Designing a nanobody against a bacterial PH domain-containing protein

The target was a PH domain-containing protein from Pseudomonadota, and its sequence here may represent just one domain. The site lay across several strands and their neighboring loops, with a helix at its edge.

Target sequence: MPFDFKNATKTELKTEYDRIAKDMGDDQFFTKKELNFLPEVLGEGEQVLAFTSGLMDGNTWLITLTDRRIIFLDKGMVFGLKQSSISLDKVNAVSGETGIIFGSIKIEDGATQREIRNVLKKTVVKFVNKVRDALEARKSPASTNPGPAADVVSMLERLAALKTSGALTDAEFEMQKAKLLAG

The binder was a 123-residue nanobody, whose three variable loops are called CDR1, CDR2 and CDR3.

Starting sequence: QVQLVESGGGLVQAGGSLRLSCAASGAGSRLDATTWFRQAPGKEREFVAAVILGGDRTTYLPSVKGRFTISRDNAKNTVYLQMSSLKPEDTAVYYCGGQSSSSSSSNGEIQYWGQGTQVTVSS

Co-folded model of the target and the binder:
């Protein structure tokens, strides 16, 4: 079930943030400032999928992947948090490099590159993979917003590919095709 | 250039505590990260704990998590490893290592090493 990051209590937020951080292999991403501020940045229904942190432009940043974007929060600010974000639709590439203890993550959009350095090694590969998973999830036919006919065409193409590959029998293909066309 | 000096090692009984210090000095001694490693006789050097500049990212070897705490005193340019509930298996030479931001192609590489401090935990 989706978690309500925007409206959750502080205790519920802490629990969910800790669950996500533990999945990343590191559980020390947050201060009270980040816990309180991140919901203010998130949109209604926006889902946090992963965290990492590192150095960018001489400061420590919390890097948050959501189902919509990558959010950068500067942890060094005295008042508030300096922030920026990159929509997942604008991400051209994501890559990671690892050394002995730390590594780096590079995120490219059409205009800029951002390199986050001194990222804990455990989180580099996982974060990059989580970004790639999120990009793939946005390509799902259920997540597109073209009209119903365009959705149906995309799904028919997938069904045909599955039949051609042998993953579906002719009977299974026809049944799914009929369901799809009936609406 | 950067000098790292460990101190605080010694002999302690199982269940006891020690605090190790890694004092950094020299030009460029404000490090992006400081890491503790240990090496027991006949074994390879292993990661113990790390702290990253800017407050607060720490990570630990699972077997020491909950027993060891790494912290940084910016005013003294010193990183501490508070060790508690010590076990004979913690016996090793403990080394601190430092990273600066200038090593872009070697992100994650330790550039500076201390000489080490012996910790011996008796049963």
């Amino acid at each position: 079930m989706p978690f309500d990051f925007k409206n959750a209590t502080k205790t519920e937020l802490k629990t969910e943030y800790d669950r996500i951080a533990k999945d990343m292999g590191d559980d020390q991403f947050f201060t009270k400032k980040e816990l309180n501020f991140l919901p203010e940045v998130l949109g209604e229904g926006e889902q946090v999928l992963a965290f990492t942190s590192g150095l960018m432009d001489g400061n420590t940043w919390l890097i948050t992947l959501t189902d919509r974007r990558i959010i950068f929060l500067d942890k060094g600010m005295v008042f508030g948090l300096k922030q920026s974000s990159i929509s997942l639709d604008k991400v051209n590439a994501v890559s990671g490099e690892t050394g002995i203890i730390f590594g780096s993550i590079k995120i490219e959009d059409g205009a800029t590159q951002r390199e986050i350095r001194n990222v804990l090694k455990k989180t580099v590969v996982k974060f990059v993979n989580k970004v790639r998973d999120a990009l793939e999830a946005r390509k799902s036919p259920a997540s597109t917003n073209p009209g119903p006919a365009a959705d149906v065409v995309s799904m028919l193409e997938r069904l045909a590919a599955l039949k051609t590959s042998g993953a579906l029998t002719d009977a299974e293909f026809e049944m799914q095709k009929a369901k799809l066309l009936a609406g | 250039q950067v000098q790292l000096v460990e101190s605080g090692g010694g002999l302690v009984q199982a269940g006891g505590s020690l605090r190790l210090s890694c004092a950094a000095s020299g030009a460029g001694s404000r490090l992006d990260a400081t890491t503790w490693f240990r090496q027991a006789p006949g074994k390879e050097r292993e990661f113990v704990a790390a702290v990253i500049l800017g407050g607060d990212r720490t990570t630990y070897l699972p077997s020491v998590k909950g027993r060891f705490t790494i912290s940084r005193d910016n005013a003294k340019n010193t990183v501490y490893l508070q060790m508690s509930s010590l076990k004979p298996e913690d016996t090793a030479v403990y080394y601190c290592g430092g990273q600066s931001s200038s090593s872009s192609s070697s992100n994650g590489e330790i550039q500076y090493w201390g000489q080490g401090t012996q910790v011996t935990v008796s049963s």

Residues are numbered sequentially along each chain, without an antibody numbering scheme. All structures and binding effects described here were computed, not measured. Each candidate carried substitutions in the binder and was compared with the baseline, the best design up to that point.

The first candidate was T35V/S104Y, in CDR1 and CDR3. The starting design had no reliable pose, so neither old residue had contacts to assign. The result was a large predicted gain, and the candidate became the baseline. Val35 packed against target Ile101, while Tyr104 found no stable partner. Replacing threonine's hydroxyl with a methyl plausibly suited that hydrophobic neighbor, although the two substitutions were not separated.

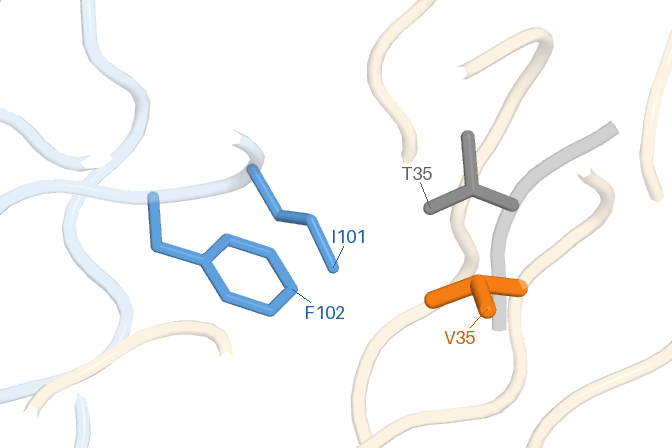
T35V beside target Ile101 and Phe102, with the old side chain gray, the new one orange and target residues blue. These views use one predicted model apiece and draw its polar contacts as dashes; the text goes by what most predictions agree on, which may be fewer bonds.

Next came T58R/N107V. Thr58 in CDR2 had hydrogen-bonded to target Gln28, whereas Asn107 in CDR3 had no regular contact. This candidate ranked lower and was dropped. Arg58 lost its hold on the target, and Val107 packed on target Glu97. At target Thr60, a backbone hydrogen bond from binder Leu53 replaced the bond from binder Asp56. The new contacts apparently did not repay the lost ones.

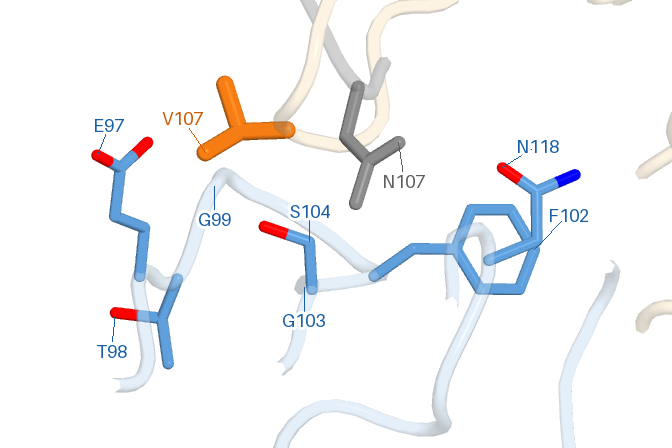
N107V near target Glu97, Thr98, Gly99 and Ser104.

D56L/R57Q altered adjacent CDR2 residues. Asp56 had hydrogen-bonded to target Thr60, and Arg57 had formed a salt bridge with target Asp26 while packing on and hydrogen-bonding to target Ser53. The pair underperformed in silico, leaving the baseline unchanged. Leu56 only grazed the target. Gln57 packed on target Phe30 and kept a bond to Ser53, but binder Ala50 stopped packing on target Phe102. Giving up polar contacts for little new packing may explain the loss.

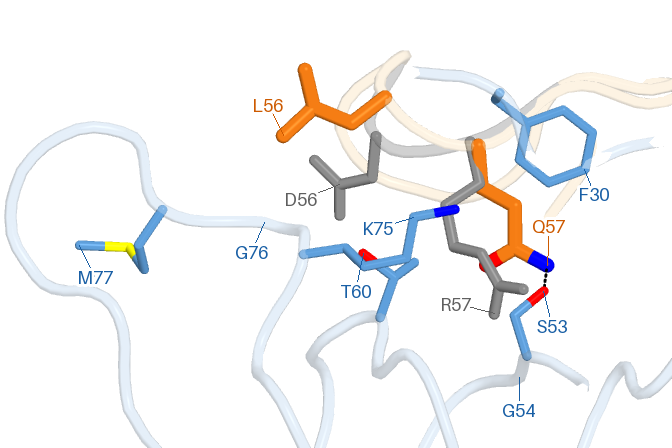
R57Q and D56L near target Phe30, Ser53, Thr60 and Lys75, with the old binder laid onto the new pose.

In L53G/R57L/I110T, the CDR2 residues replaced were Leu53, which had packed on target Leu55, and Arg57, with its bonds to target Asp26 and Ser53. Ile110 in CDR3 had rested on target Ile101. The candidate ranked higher, and all three substitutions were carried forward. In a shifted pose, Leu57 packed on target Phe29, Phe30, Ser53 and Thr60, while Gly53 and Thr110 made little or no contact. Binder Ile52 reached target Phe29, binder Thr59 hydrogen-bonded to target Asp26, and binder Gln99 packed on target Phe102. Leucine probably suited this partly aromatic patch, though the credit belongs to the set.

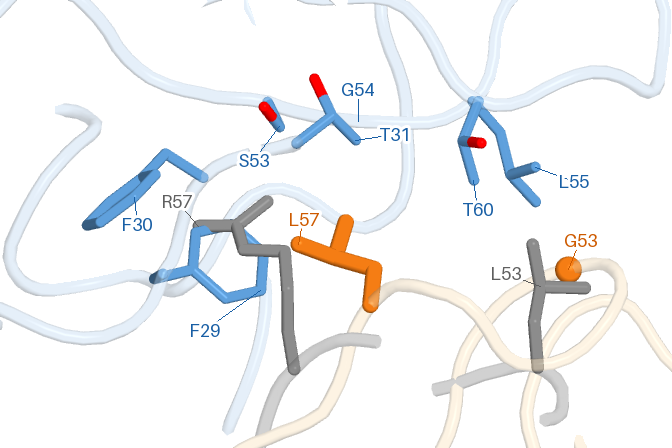
R57L and L53G near target Phe29, Phe30, Ser53, Leu55 and Thr60.

D32E/L57N replaced Asp32 in CDR1, which had packed on target Leu55, along with the broadly packed Leu57. A large predicted loss followed, and the baseline stood. Glu32 kept its contact and added a salt bridge with target Arg117, and binder Glu109 gained packing on target Gly99. Asn57, however, retained only target Thr60. The polar amide was probably a poor replacement for leucine's nonpolar surface.

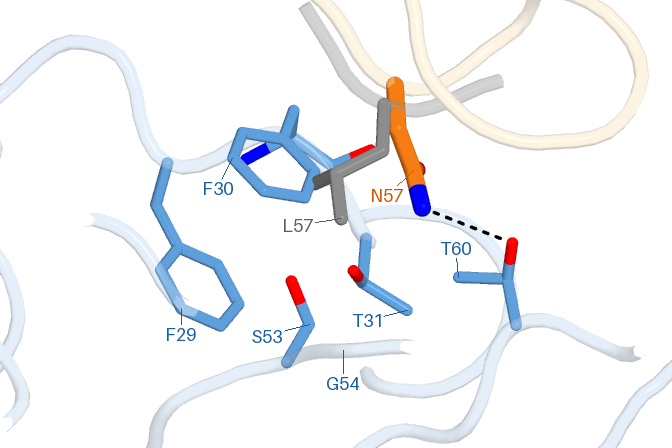
L57N near target Phe29, Phe30, Ser53 and Thr60.

A33K/A50L changed two alanines facing target Phe102. Ala33 in CDR1 had packed on it, and Ala50 in CDR2 had brushed it. This candidate ranked far lower and was discarded. No reliable pose emerged, so any explanation is tentative, but larger side chains, one of them charged, may have crowded the space for the ring.

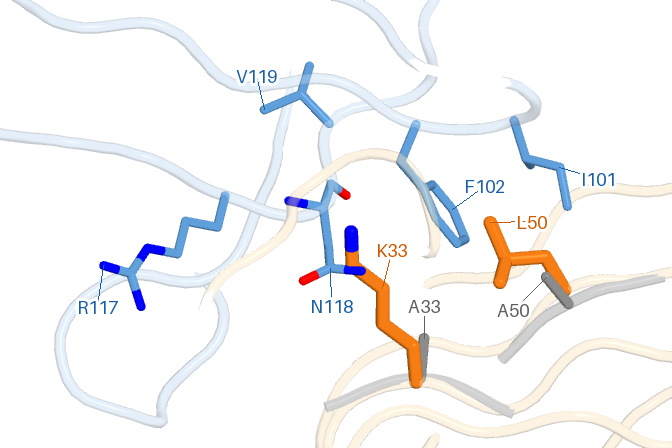
A33K and A50L near target Ile101, Phe102 and Asn118, with the variant laid onto the earlier design's pose.

A50S/L57R/Y104F involved Ala50, lightly touching target Phe102, Leu57 on its patch, and Tyr104, still without a stable partner. It underperformed badly in silico and was set aside. Ser50 and Phe104 behaved like their predecessors. Arg57 hydrogen-bonded to target Ser53 and Asn118 but lacked leucine's packing, and the contacts of binder Ile52 with target Phe29 and binder Thr59 with target Asp26 disappeared. The new bonds seemingly could not compensate.

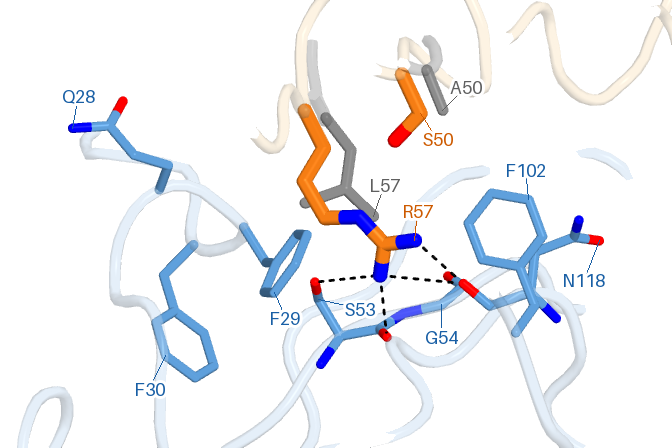
L57R and A50S near target Phe29, Ser53, Phe102 and Asn118.

I52H/D56P/S106N followed. Ile52 had packed on target Phe29, Leu55, Phe102 and Asn118, and Asp56 had packed on and hydrogen-bonded to target Thr60. Ser106 in CDR3 had no regular contact. The predicted loss was large, so nothing was kept. The candidate could not be placed with confidence. Polar histidine may have disrupted a hydrophobic cluster, or proline may have distorted CDR2.

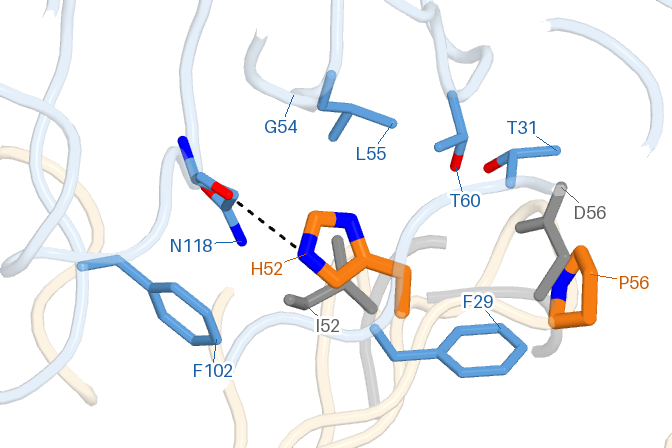
I52H and D56P near target Phe29, Leu55, Thr60 and Phe102.

L57R/Y104S exchanged the packed Leu57 and the unengaged Tyr104. It ranked far below the baseline, which remained. Here Arg57 packed on target Phe29, Ser53 and Thr60 and hydrogen-bonded to Ser53, but missed target Phe30. Ser104 made no lasting contact, and binder Gln99 stopped packing on target Phe102. These modest changes do not readily explain so large a drop.

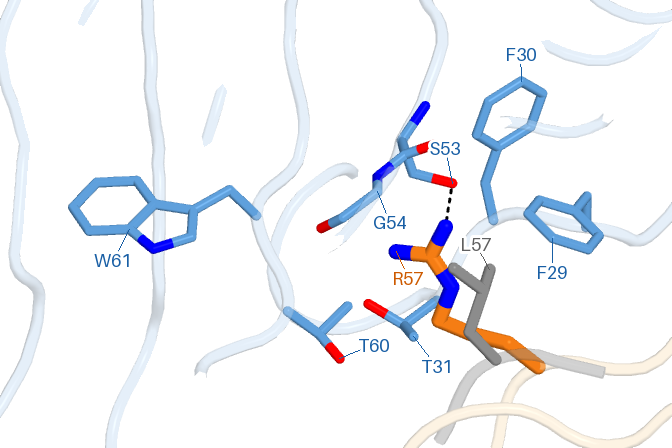
L57R near target Phe29, Phe30, Ser53 and Thr60.

L57P/Y104F/G108L changed those same two residues plus Gly108 in CDR3, which had grazed target Phe102. This too was a large predicted loss and was not retained. Pro57 packed on target Phe29, Phe30 and Thr31 but no longer on Ser53 or Thr60, and neither Phe104 nor Leu108 engaged. Contacts of binder Ile52, Asp56 and Thr59 also changed, suggesting that proline had reseated CDR2 unfavorably.

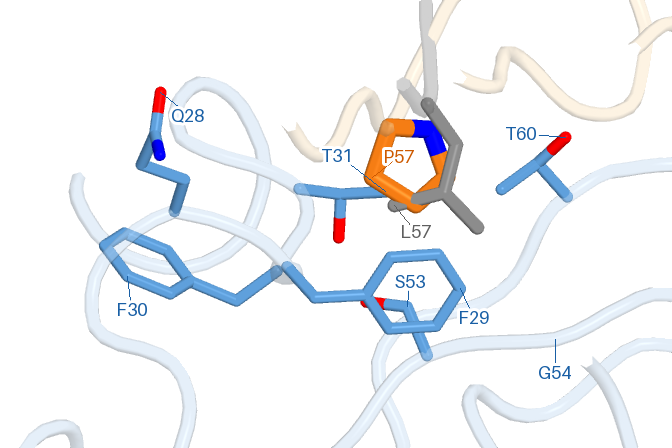
L57P near target Phe29, Phe30, Thr31, Ser53 and Thr60.

S106T/G108E lay wholly in CDR3, where Ser106 had no stable partner and Gly108 only skimmed target Phe102. The candidate outperformed the baseline in silico and replaced it. Thr106 hydrogen-bonded to target Glu97, while Glu108 made no regular contact. The pose shifted again. Binder Asp56 now packed on target Lys75, and binder Leu57 left target Phe30 and lay against target Ser53, Gly54, Thr60 and Lys75. Binder Thr59 switched its bond from target Asp26 to Gln28, and binder Ile52 left target Phe29. Either the new CDR3 bond or the reseating could underlie the gain.

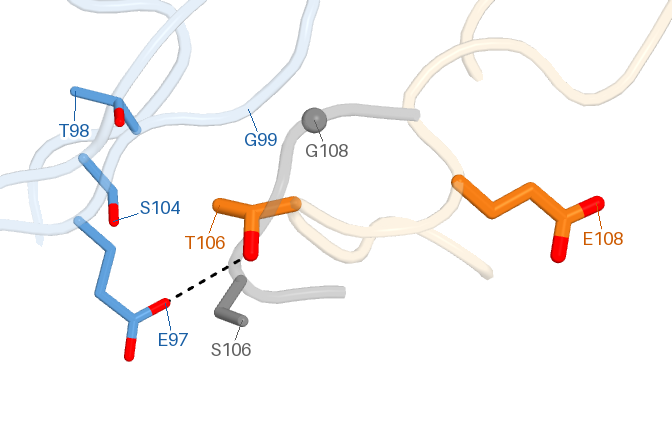
S106T and G108E near target Glu97, Thr98, Gly99 and Ser104.

L57Y/Y104S replaced Leu57 in its new setting and Tyr104, which now packed on target Arg117. It ranked much lower and was dropped. Tyr57 packed on target Phe30 and Ser53 and hydrogen-bonded to the target backbone at Ser53, Asn118 and Leu120. Ser104 scarcely reached Arg117, and binder Asp56 and Thr59 lost their packing on target Lys75 and Leu120, respectively. A bulky ring at 57 may have displaced CDR2, and losing the ring at 104 may have added to the cost.

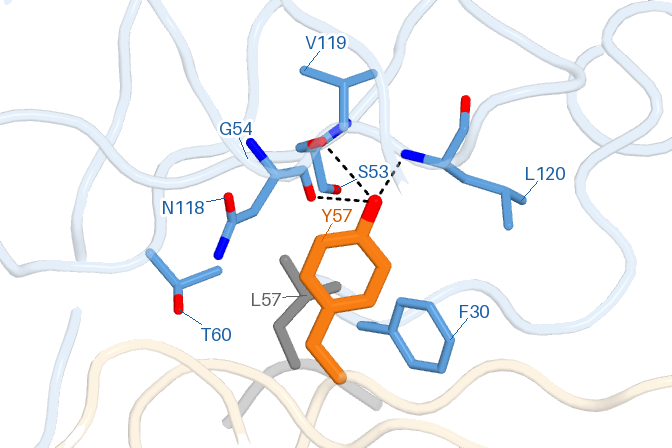
L57Y near target Phe30, Ser53, Asn118 and Leu120.

L57F/Q99L/E109Q combined Leu57, still on its patch, with two CDR3 residues. Gln99 had hydrogen-bonded to target Asn118. Glu109 had packed on target Gly99, Ile100 and Ile101 and hydrogen-bonded to the backbone of target Ile100, Ile101 and Phe102. The candidate fell far short in silico, and the baseline held. No dependable pose was found. A carboxylate can accept bonds from several backbone NH groups, which glutamine does less well, but any of the three substitutions could have been responsible.

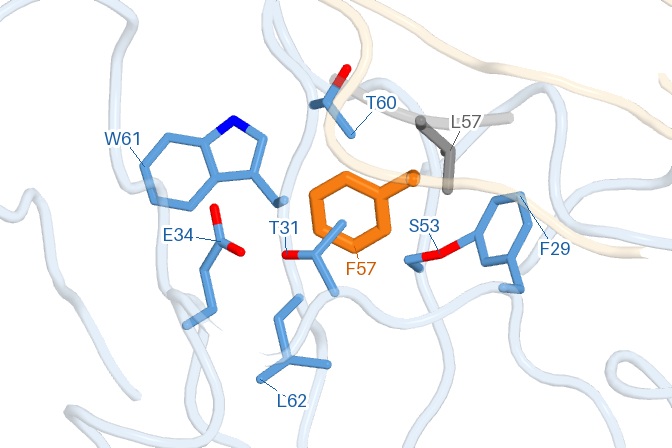
L57F near target Phe29, Thr31, Ser53 and Thr60.

In A50V/L57T, Ala50 had by now been packing on target Phe102, and Leu57 on target Ser53, Gly54, Thr60 and Lys75. The outcome was a large predicted loss, and neither substitution was kept. Val50 still packed on Phe102, but Thr57 touched only target Phe29. Binder Tyr60 and Glu109 gained some packing, while binder Asp56 lost target Lys75 and binder Thr59 lost its bond to target Gln28. Threonine probably filled leucine's space poorly.

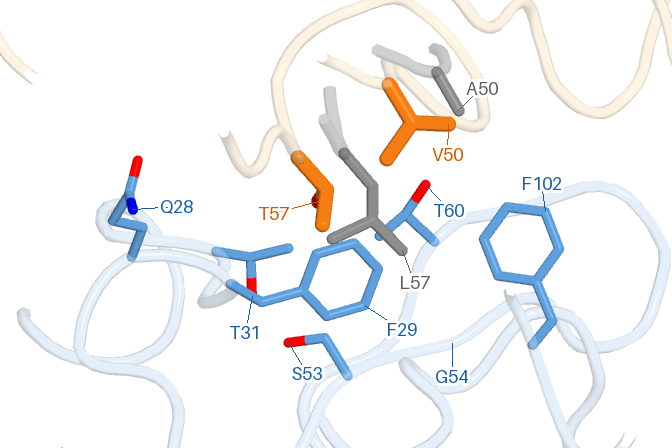
L57T and A50V near target Phe29, Ser53, Thr60 and Phe102.

D56W/S100Y replaced Asp56, packed on target Lys75, and Ser100 in CDR3, which had brushed target Arg117. It ranked far lower and was discarded. Trp56 packed on target Lys75 and Gly76, but Tyr100 found no partner. Binder Thr59 and Tyr60 lost their hydrogen bonds to target Gln28, and binder Ala50 lost its packing on target Phe102. The added bulk may have pushed CDR2 out of position.

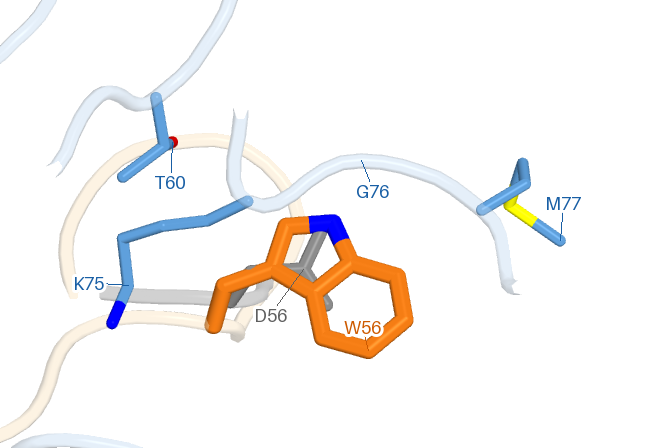
D56W near target Thr60, Lys75, Gly76 and Met77.

The best design overall was therefore the S106T/G108E candidate, which also carried T35V, L53G, R57L, S104Y and I110T. It ranked far above the start, with a moderately confident predicted interface.

Final sequence: QVQLVESGGGLVQAGGSLRLSCAASGAGSRLDATVWFRQAPGKEREFVAAVIGGGDLTTYLPSVKGRFTISRDNAKNTVYLQMSSLKPEDTAVYYCGGQSSSSYSTNEETQYWGQGTQVTVSS

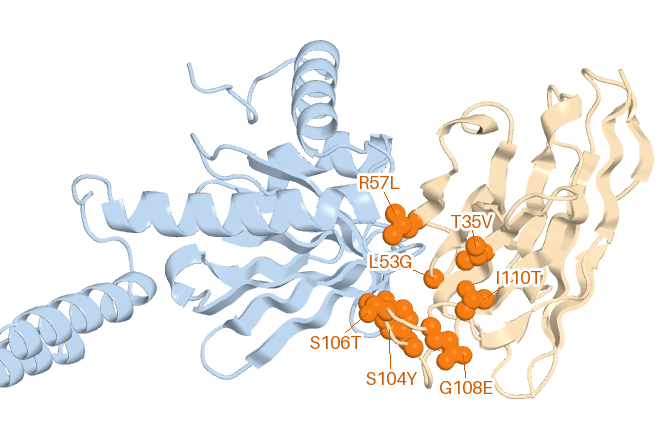
The final complex, with the target pale blue, the binder pale orange and side chains that differ from the start as orange spheres.

The predictions favored a hydrophobic cradle for target Ile101 and Phe102, built from binder Val35, Ile52, the small Ala33 and Ala50, and framework Phe37 and Phe47. They also favored leucine at binder position 57, against target Ser53, Gly54, Thr60 and Lys75. Every candidate that replaced it ranked far lower, although each carried other substitutions too.

Around this core, the preferred design used matched polar groups. Binder Glu109 bonded to the target backbone from Ile100 to Phe102, binder Gln99 to target Asn118, binder Thr106 to target Glu97, and binder Thr59 and the Tyr60 backbone to target Gln28. Salt bridges joined binder Asp32 to target Arg117 and binder Lys65 to target Asp27, while binder Tyr104 packed on Arg117 and binder Asp56 on target Lys75. The predictions argued against crowding target Phe102, putting proline or large rings at binder positions 56 and 57, and trading leucine's packing for extra hydrogen bonds.